# Mutating a minibinder against an NlpC/P60 domain

Our target was an NlpC/P60 domain-containing protein from Geodermatophilaceae: MGWWRQQRPGLRHPAGRGVWGFDCSGLTEYAYAQAGIRIGGTSREQYNRFSGNRVAVGDLQPGDLLFWDDGRANPTSGAIVHVALYIGGGQMVEAPDRGQTVRISSARTSSSTYFGAVRPTG

We began with this 63-residue minibinder: MPYSIEELIRRLRNPPPEERRAARREILEARRSRGERDVSEQEVRNRVAERILEKAAEELENQ

A model of the two together, with the target as the first chain:
């Protein structure tokens, strides 16, 4: 447990060869905090907080949160390991792994580990 | 002043030209030791998105 994760979701690490960056849930948390909406610090928390407002793939809109699980059979939200921010046009912004940079990607809603989407609203 | 989530997303999809130029410059500077001079548009998009989110996070940290 790092103090930076508890106090600053997605905190950038001190400068080096670009060592600091967002983790997946920190990216989404900072994006929504920018808009004054608290969505939670972990991907699982973000899903659980808004799981009453799930969104089907055909209804995705910019701002929806997309989630992926770890590939286990019959996953519950406890299996969620990744979250990204849908930005429309079939695209999302994500921090795919620790040490990886932010990227804009095709929304991987056809992935076998795609868990679902939720719509945070303030 | 914070952006709405819609405004943030608009910037991520269609970044201001100055952000694109700054991101391209930064990538080229980082590659100077390898003699590389090409930067793909996807790499620029990715770095711009990262810069936009970093600035938002820095502003929140300074509040």
């Amino acid at each position: 447990m790092g103090w930076w994760r508890q106090q600053r979701p997605g905190l950038r690490h001190p400068a080096g060869r670009g060592v600091w960056g967002f983790d997946c849930s920190g990216l989404t948390e900072y994006a929504y905090a920018q808009a004054g909406i608290r969505i939670g610090g972990t991907s699982r928390e973000q899903y659980n907080r808004f799981s009453g407002n799930r969104v089907a793939v055909g209804d995705l809109q910019p701002g929806d949160l997309l989630f992926w699980d770890d590939g286990r059979a019959n996953p519950t939200s406890g299996a969620i390991v990744h979250v990204a921010l849908y930005i429309g046009g079939g695209q999302m912004v994500e921090a795919p792994d620790r040490g990886q940079t932010v990227r804009i990607s095709s929304a991987r809603t056809s992935s076998s580990t795609y868990f679902g989407a939720v719509r945070p609203t303030g | 002043m914070p952006y709405s989530i819609e405004e943030l997303i608009r910037r991520l999809r269609n970044p201001p030209p100055e952000e694109r130029r700054a991101a391209r410059r930064e990538i080229l500077e980082a590659r100077r030791s390898r003699g590389e001079r090409d930067v793909s548009e996807q790499e620029v998009r990715n770095r711009v998105a990262e810069r936009i989110l970093e600035k938002a996070a820095e502003e929140l940290e300074n509040q």

Let's look at the site. The target offered a largely hydrophobic surface, with Leu27, Tyr30 and Ala31 on a helix and Phe22, Leu85, Ile87, Val93 and Ile104 on strands. Around target Val102 and Ile104, backbone groups were available for hydrogen bonding. The binder lay across this surface with helices 1 and 3.

All structures and outcomes here were computed, so each verdict describes a predicted interface that no experiment has checked. Every mutation was made in the binder, starting from the best design so far, which I'll call the baseline.

## Pro17→Glu + Glu50→Thr

Pro17, in helix 2, had no lasting contact with the target, while Glu50, in helix 3, rested against target Val102.

Predicted affinity was lower, so we kept the starting design. Glu17 stayed clear, Thr50 only grazed Val102, and binder Glu61 lost its hydrogen bond to target Tyr30. Threonine may have been too short for this spot.

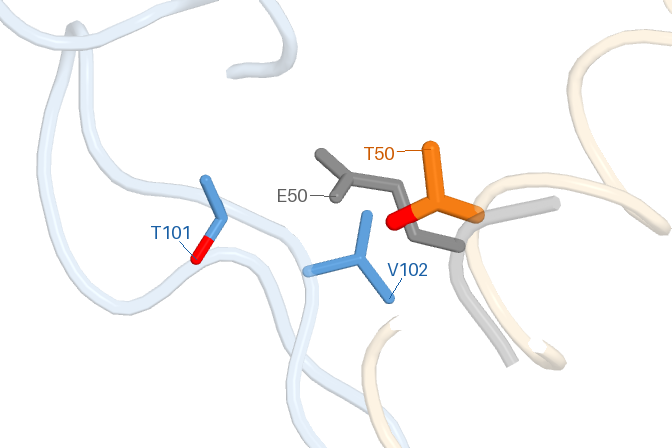
Glu50→Thr beside target Thr101 and Val102, with the old side chain gray, the new one orange and target residues blue. The close-ups each come from a single predicted structure, whose polar contacts are dashed; only those that persist from model to model count as bonds in the text.

## Leu53→Arg + Glu58→Leu + Glu61→Val

These mutations all lay in helix 3. Leu53 touched target Phe22 and Leu27, Glu58 had no steady partner, and Glu61 formed a salt bridge with target Arg8 and a hydrogen bond with target Tyr30.

This mutant was far inferior by the score and could not be placed reliably. My guess is that the hydrophobic patch resisted arginine's charge, though removing Glu61 could also have mattered.

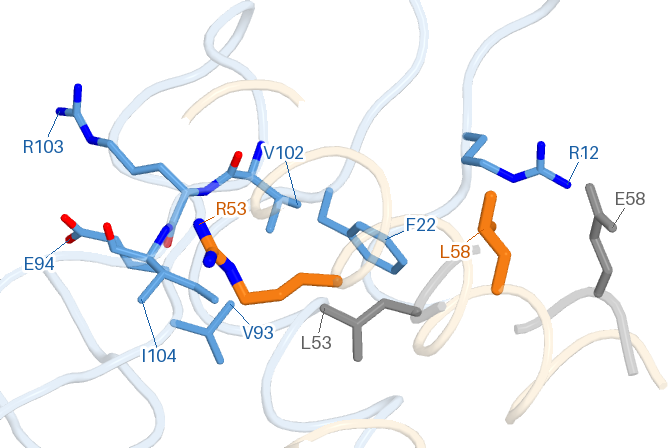
Leu53→Arg + Glu58→Leu laid onto the earlier pose, near target Arg12, Phe22 and Val102.

## Tyr3→Phe + Ala57→Val

Tyr3, in the opening loop, leaned on target Gln34. Ala57, in helix 3, sat against target Phe22 and Tyr30.

The pair was expected to reduce affinity. Phe3 hardly reached Gln34, and although Val57 kept both aromatic neighbours, binder Glu61 lost its hydrogen bond to Tyr30. Perhaps branched valine crowded that ring.

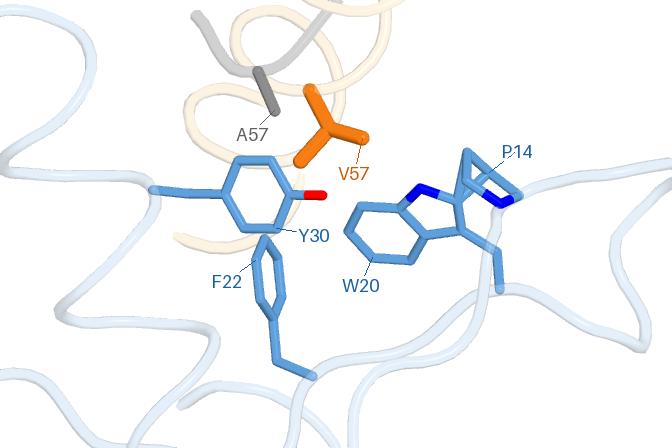
Ala57→Val with target Trp20, Phe22 and Tyr30.

## Arg13→Asn + Arg45→His + Ala57→Phe

Arg13, in helix 1, hydrogen-bonded to the backbone of target Ile87 and Gly88. Arg45, in helix 3, bonded to target Gln91 and touched Ile104, while Ala57 faced the same aromatic pair.

The mutant scored as inferior. Asn13 retained the Ile87 bond but not the Gly88 bond, and His45 lost Gln91. Phe57 added target Ala31, but binder Leu53 lost target Phe22. The shorter replacements probably lacked arginine's reach.

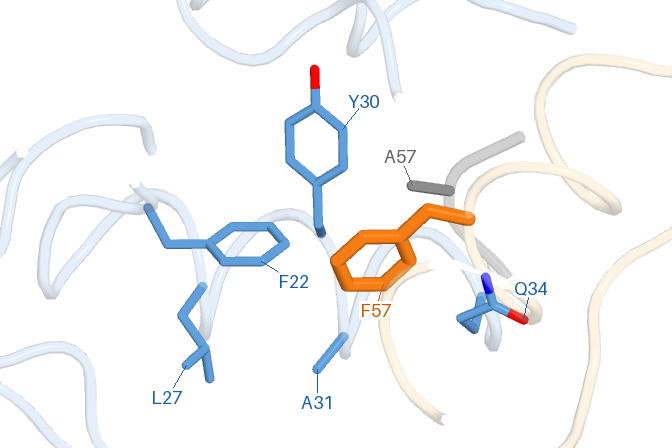
Ala57→Phe among target Phe22, Tyr30 and Ala31.

## Leu8→Phe + Leu53→Met

Now consider Leu8, in helix 1, which touched target Ala31, and Leu53, which lay against target Phe22 and Leu27.

Predicted affinity was higher, and this became the baseline. In a shifted pose, Phe8 reached target Tyr30, Ala31 and Leu85, while Met53 spanned target Phe22, Tyr30 and Val102. Binder Leu12 also gained target Val93. A broad ring and a flexible chain plausibly covered the hydrophobic surface better, but we cannot divide the credit.

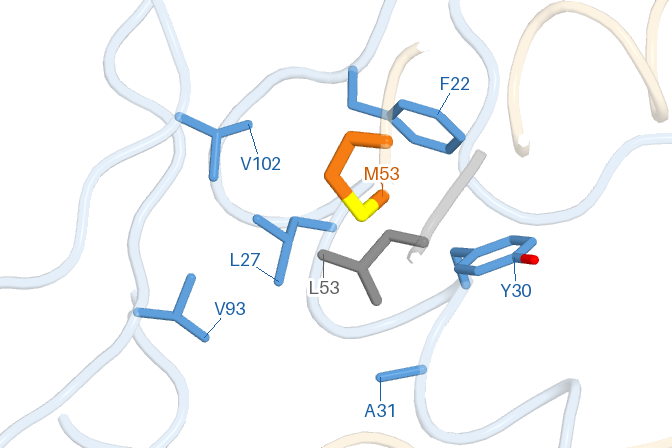
Leu53→Met with target Phe22, Leu27, Tyr30 and Val102.

## Ile5→Ser + Ala49→Ile + Glu61→Arg

Ile5, in helix 1, nestled against target Ala31, Tyr32 and Leu85. Ala49, in helix 3, skimmed target Val102 and Ile104. Glu61 now touched target Trp20 and shared a backbone hydrogen bond with target Arg8.

Predicted affinity was much lower, and no trustworthy pose emerged. Serine likely removed a hydrophobic anchor, although bulk at position 49 or positive charge near Arg8 could have contributed.

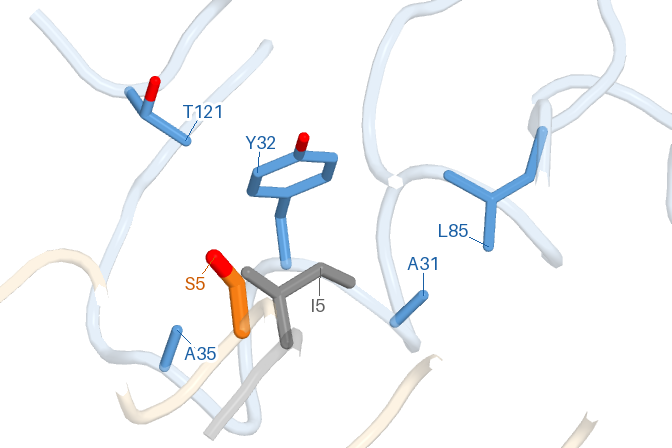
Ile5→Ser near target Ala31, Tyr32 and Leu85.

## Tyr3→Phe + Ala56→Pro + Ala57→Gly

Tyr3 brushed target Gln34 and Ala35. In helix 3, Ala56 sat on target Phe22 and Tyr30, and Ala57 grazed target Leu11 and Phe22.

By the score, the result was far inferior. The pose moved: Phe3 kept its light contacts, Pro56 held only Tyr30, and Gly57 had no steady partner. Proline and glycine both tend to destabilize helices, which is the likely explanation.

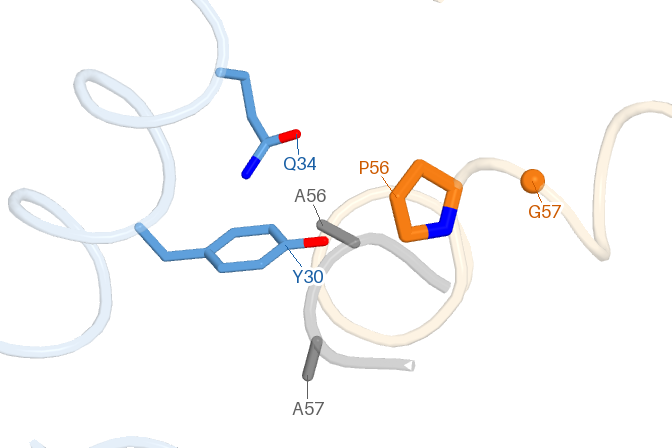
Ala56→Pro + Ala57→Gly near target Tyr30 and Gln34, with the old binder laid onto the new pose.

## Leu12→Asp + Gln42→Lys

Leu12, in helix 1, contacted target Val93. Gln42, in helix 3, hydrogen-bonded to the backbone of target Ile104.

These mutations were expected to reduce affinity sharply, and left no dependable pose to inspect. Burying aspartate among hydrophobic residues would be costly, and lysine cannot accept a hydrogen bond as glutamine can. Either might have been responsible.

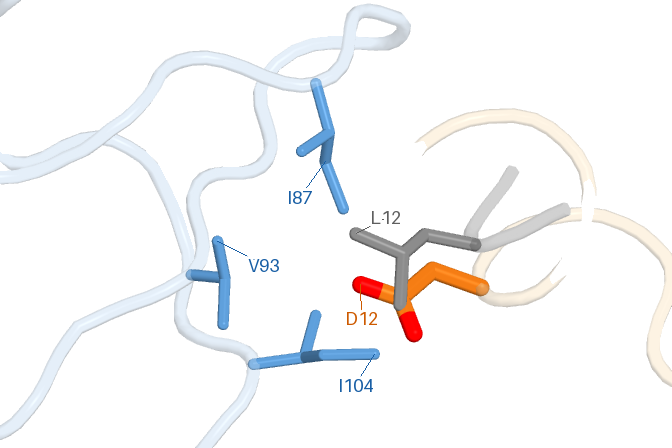
Leu12→Asp facing target Ile87, Val93 and Ile104.

## Phe8→His + Glu50→Tyr + Ala57→Gln

Phe8 covered target Tyr30, Ala31 and Leu85, Glu50 hydrogen-bonded to target Thr101, and Ala57 made only glancing contacts.

The mutant was markedly inferior by the score. In a shifted pose, His8 touched target Ala31 and Gln34, and Tyr50 traded the Thr101 bond for contact with target Val102. Gln57 gained a hydrogen bond to Tyr30, which apparently could not offset the packing lost at binder positions 8, 53 and 56.

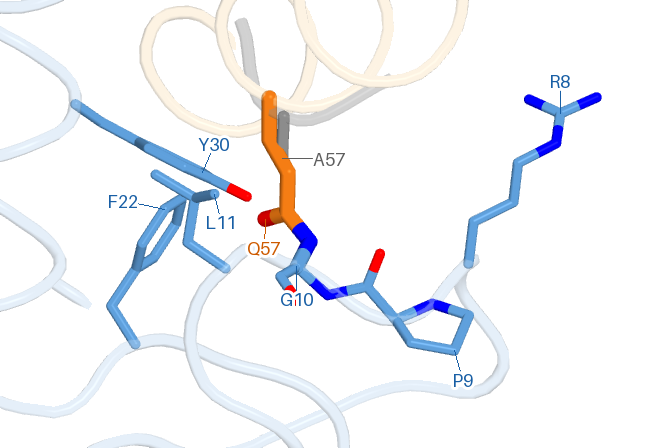
Ala57→Gln near target Phe22 and Tyr30, with the old binder laid onto the new pose.

## Met1→Gln + Glu50→Gln

Met1, at the binder's tip, had no steady contact. Glu50 lay against target Thr101 and hydrogen-bonded to it.

The pair was expected to enhance affinity, and both mutations were carried forward. Gln1 remained free. Gln50 kept Thr101 and added packing and a backbone hydrogen bond with target Val102. Its amide can donate hydrogen bonds where glutamate's carboxylate cannot, making it the likelier contributor, although it was not tested alone.

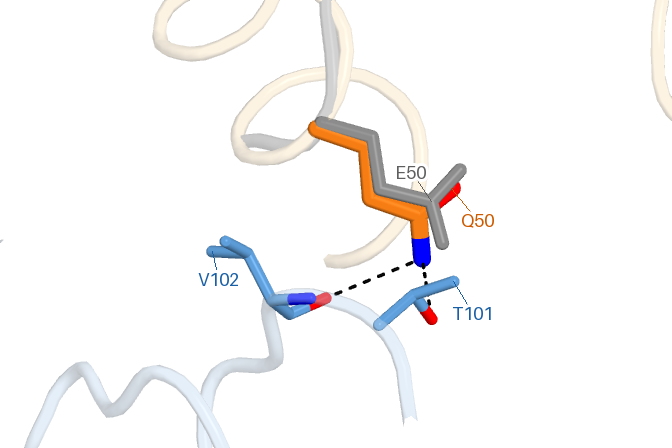
Glu50→Gln beside target Thr101 and Val102.

## Arg13→Leu + Arg20→Met + Met53→Ile

Arg13 bonded to the backbone of target Ile87 and Gly88, and Arg20, in helix 2, was off the interface. Met53 touched target Phe22, Leu27, Tyr30 and Val102.

Here predicted affinity was far lower. Leu13 still touched Ile87, but without the hydrogen bonds, and Ile53 lost Leu27 and Tyr30. Both lost polar anchoring and isoleucine's shorter reach probably hurt.

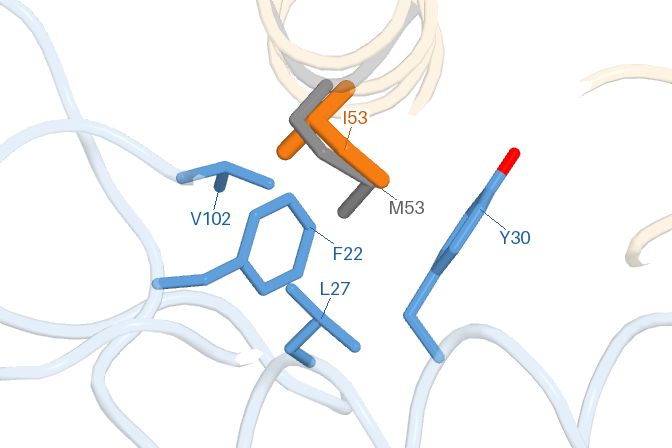
Met53→Ile among target Phe22, Leu27, Tyr30 and Val102.

## Ile9→Thr + Glu54→Asp + Glu61→Asp

Ile9, in helix 1, touched target Pro62 and Ile87. Glu54, in helix 3, had no regular partner, and Glu61 contacted target Arg8 and Trp20.

This mutant was superior by the score and became the baseline. The pose shifted, Thr9 added target Leu85, and Asp54 brushed target Trp20 and Phe22. Asp61 formed a salt bridge with target Arg12 and a hydrogen bond with target Tyr30. These gains may have outweighed binder Phe8 leaving Tyr30 and Leu85.

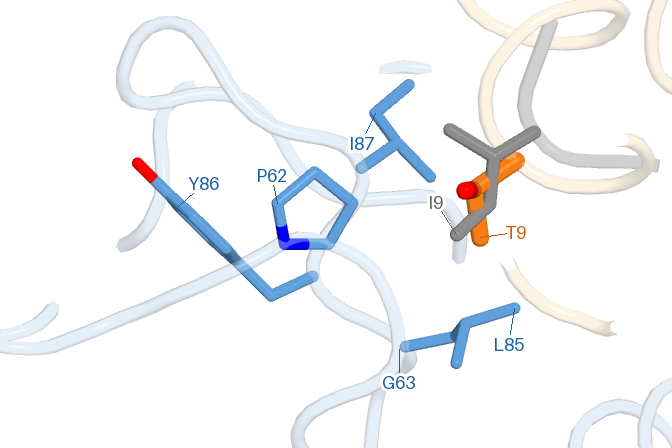
Ile9→Thr with target Pro62, Leu85 and Ile87.

## Asn46→Ser + Ala49→Gly

In helix 3, Asn46 leaned on target Arg103 and bonded to the backbone of target Ile104, a residue that binder Ala49 also touched.

A large drop in affinity was predicted. Ser46 preserved asparagine's contacts, but the pose moved and Gly49 lost Ile104, merely skimming target Val102. Alanine's methyl group may have supported both the packing and the helix.

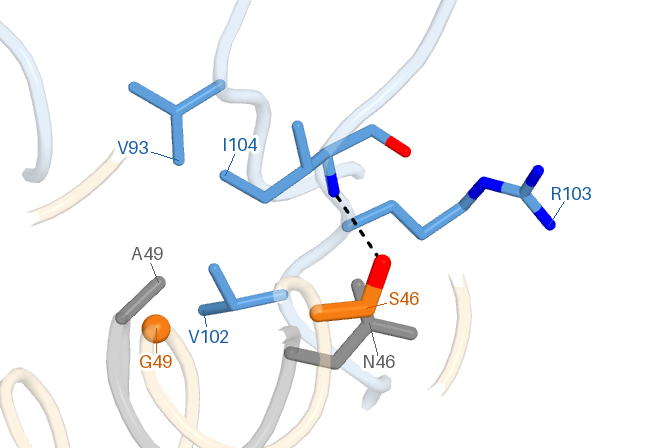
Asn46→Ser + Ala49→Gly along target Val102, Arg103 and Ile104.

## Pro2→Phe + Glu59→Arg

Pro2, in the opening loop, lightly touched target Gln34. Glu59, in helix 3, had no persistent contact.

The score was essentially unchanged, and the baseline stood. Arg59 stayed free, while Phe2 settled against Gln34, a contact perhaps too peripheral to matter.

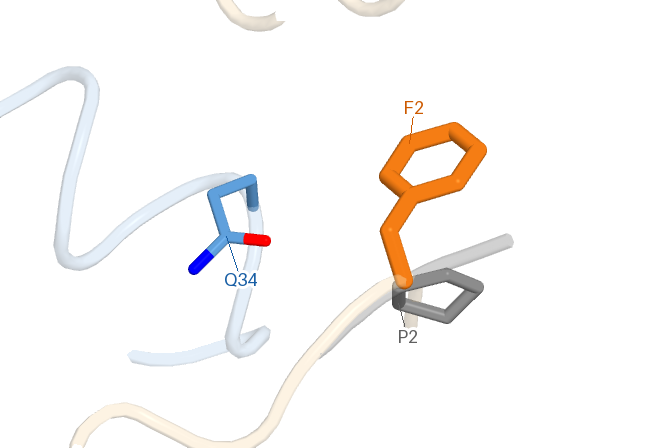
Pro2→Phe next to target Gln34.

## Arg10→Glu + Arg20→Met

Neither Arg10, in helix 1, nor Arg20, in helix 2, steadily touched the target.

Predicted affinity was about the same, and neither mutation was kept. The new side chains also stayed off the interface, which probably explains why even a charge reversal was tolerated.

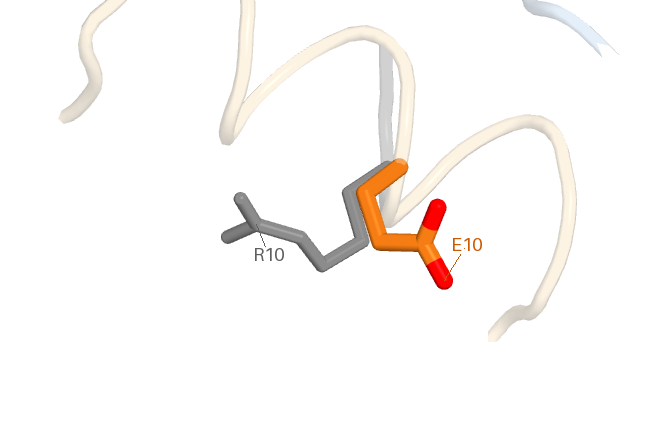
Arg10→Glu, with no target residue close enough to draw.

## Pro2→Phe + Glu18→Ser + Ile27→Val

Pro2 grazed target Gln34, while Glu18 and Ile27, in binder helix 2, lacked steady target contacts.

This mutant was comparable by the score, so the baseline remained. Phe2 again rested on Gln34, and the other replacements found no partners. Extra packing at this edge seemed to offer little.

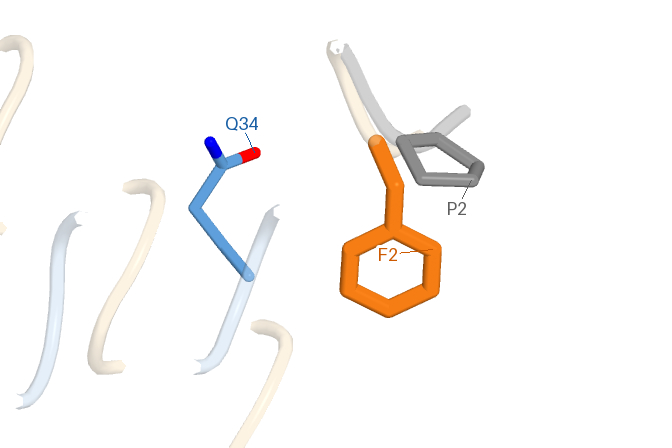
Pro2→Phe and target Gln34 in this mutant.

## Leu12→Val + Ala57→Glu

Leu12 now touched target Ile87, and Ala57 was tucked against target Arg12, Phe22 and Tyr30.

The combination was expected to reduce affinity greatly. Val12 added target Val93 and Ile104, but Glu57 exchanged alanine's packing for a hydrogen bond to the backbone of target Gly21. A long, charged side chain probably suited that aromatic niche poorly.

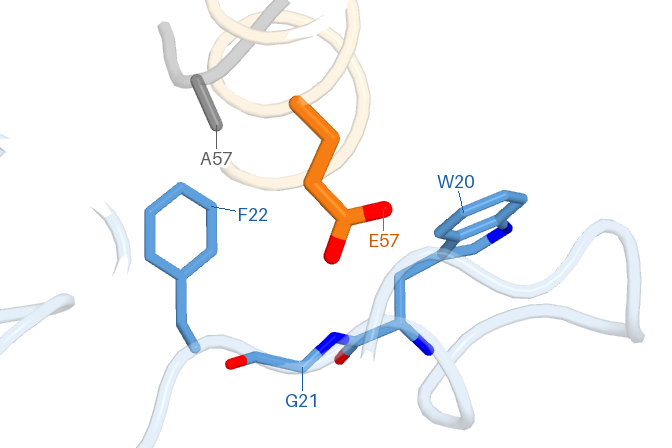
Ala57→Glu near target Trp20, Gly21 and Phe22, with the old binder laid onto the new pose.

## Ala49→Val + Glu58→Gln

Ala49 rested on target Ile104, and Glu58 just reached target Arg12.

Predicted affinity was lower. Val49 moved onto target Val102 and Arg103, Gln58 had no steady contact, and binder Tyr3, Phe8 and Ala56 lost interactions with target Gln34. Valine's extra bulk may have forced this change of pose.

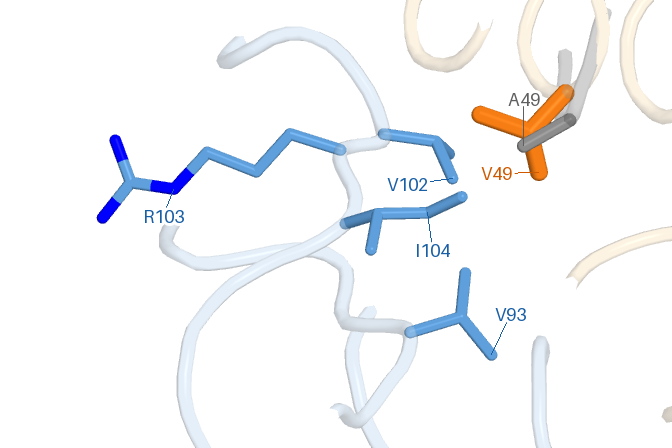
Ala49→Val beside target Val102, Arg103 and Ile104.

## What this target wants from a binder

The best design carried Met1→Gln + Leu8→Phe + Ile9→Thr + Glu50→Gln + Leu53→Met + Glu54→Asp + Glu61→Asp. It was far superior to the start by the score, with a confidently predicted interface.

Its sequence was: QPYSIEEFTRRLRNPPPEERRAARREILEARRSRGERDVSEQEVRNRVAQRIMDKAAEELDNQ

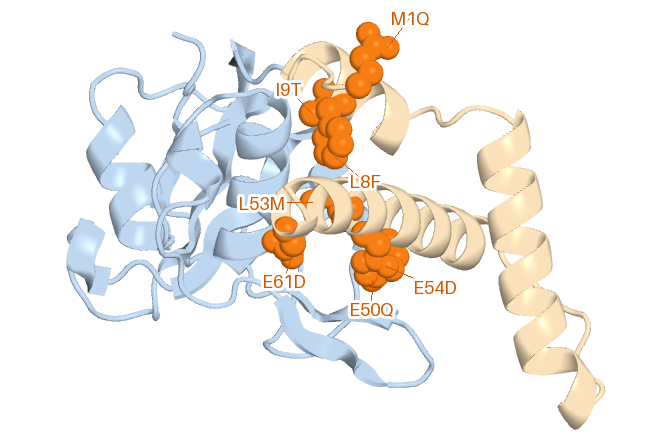
The final complex, with the target pale blue, the binder pale orange and side chains that differ from the start as orange spheres.

So what should you take away? Because mutations always came in groups, these lessons are inferences. On binder helix 1, the predictions favored hydrophobic Ile5, Phe8 and Leu12 over the surface from target Ala31 to Ile87. They accommodated threonine at position 9 and preferred a long arginine at 13.

On helix 3, they favored amides at positions 42, 46 and 50, hydrogen-bonding to the target backbone at Ile104 and Val102. They also favored flexible Met53 against target Phe22 and Leu27, and a short acid, Asp61, beside target Arg12 and Tyr30. Alanine suited positions 49 and 57, where every mutant with a larger or smaller residue scored as inferior.

The predictions argued against charges facing the hydrophobic patches, and against proline or glycine along the contact face of helix 3. Changes confined to position 2 and to residues off the interface made little difference.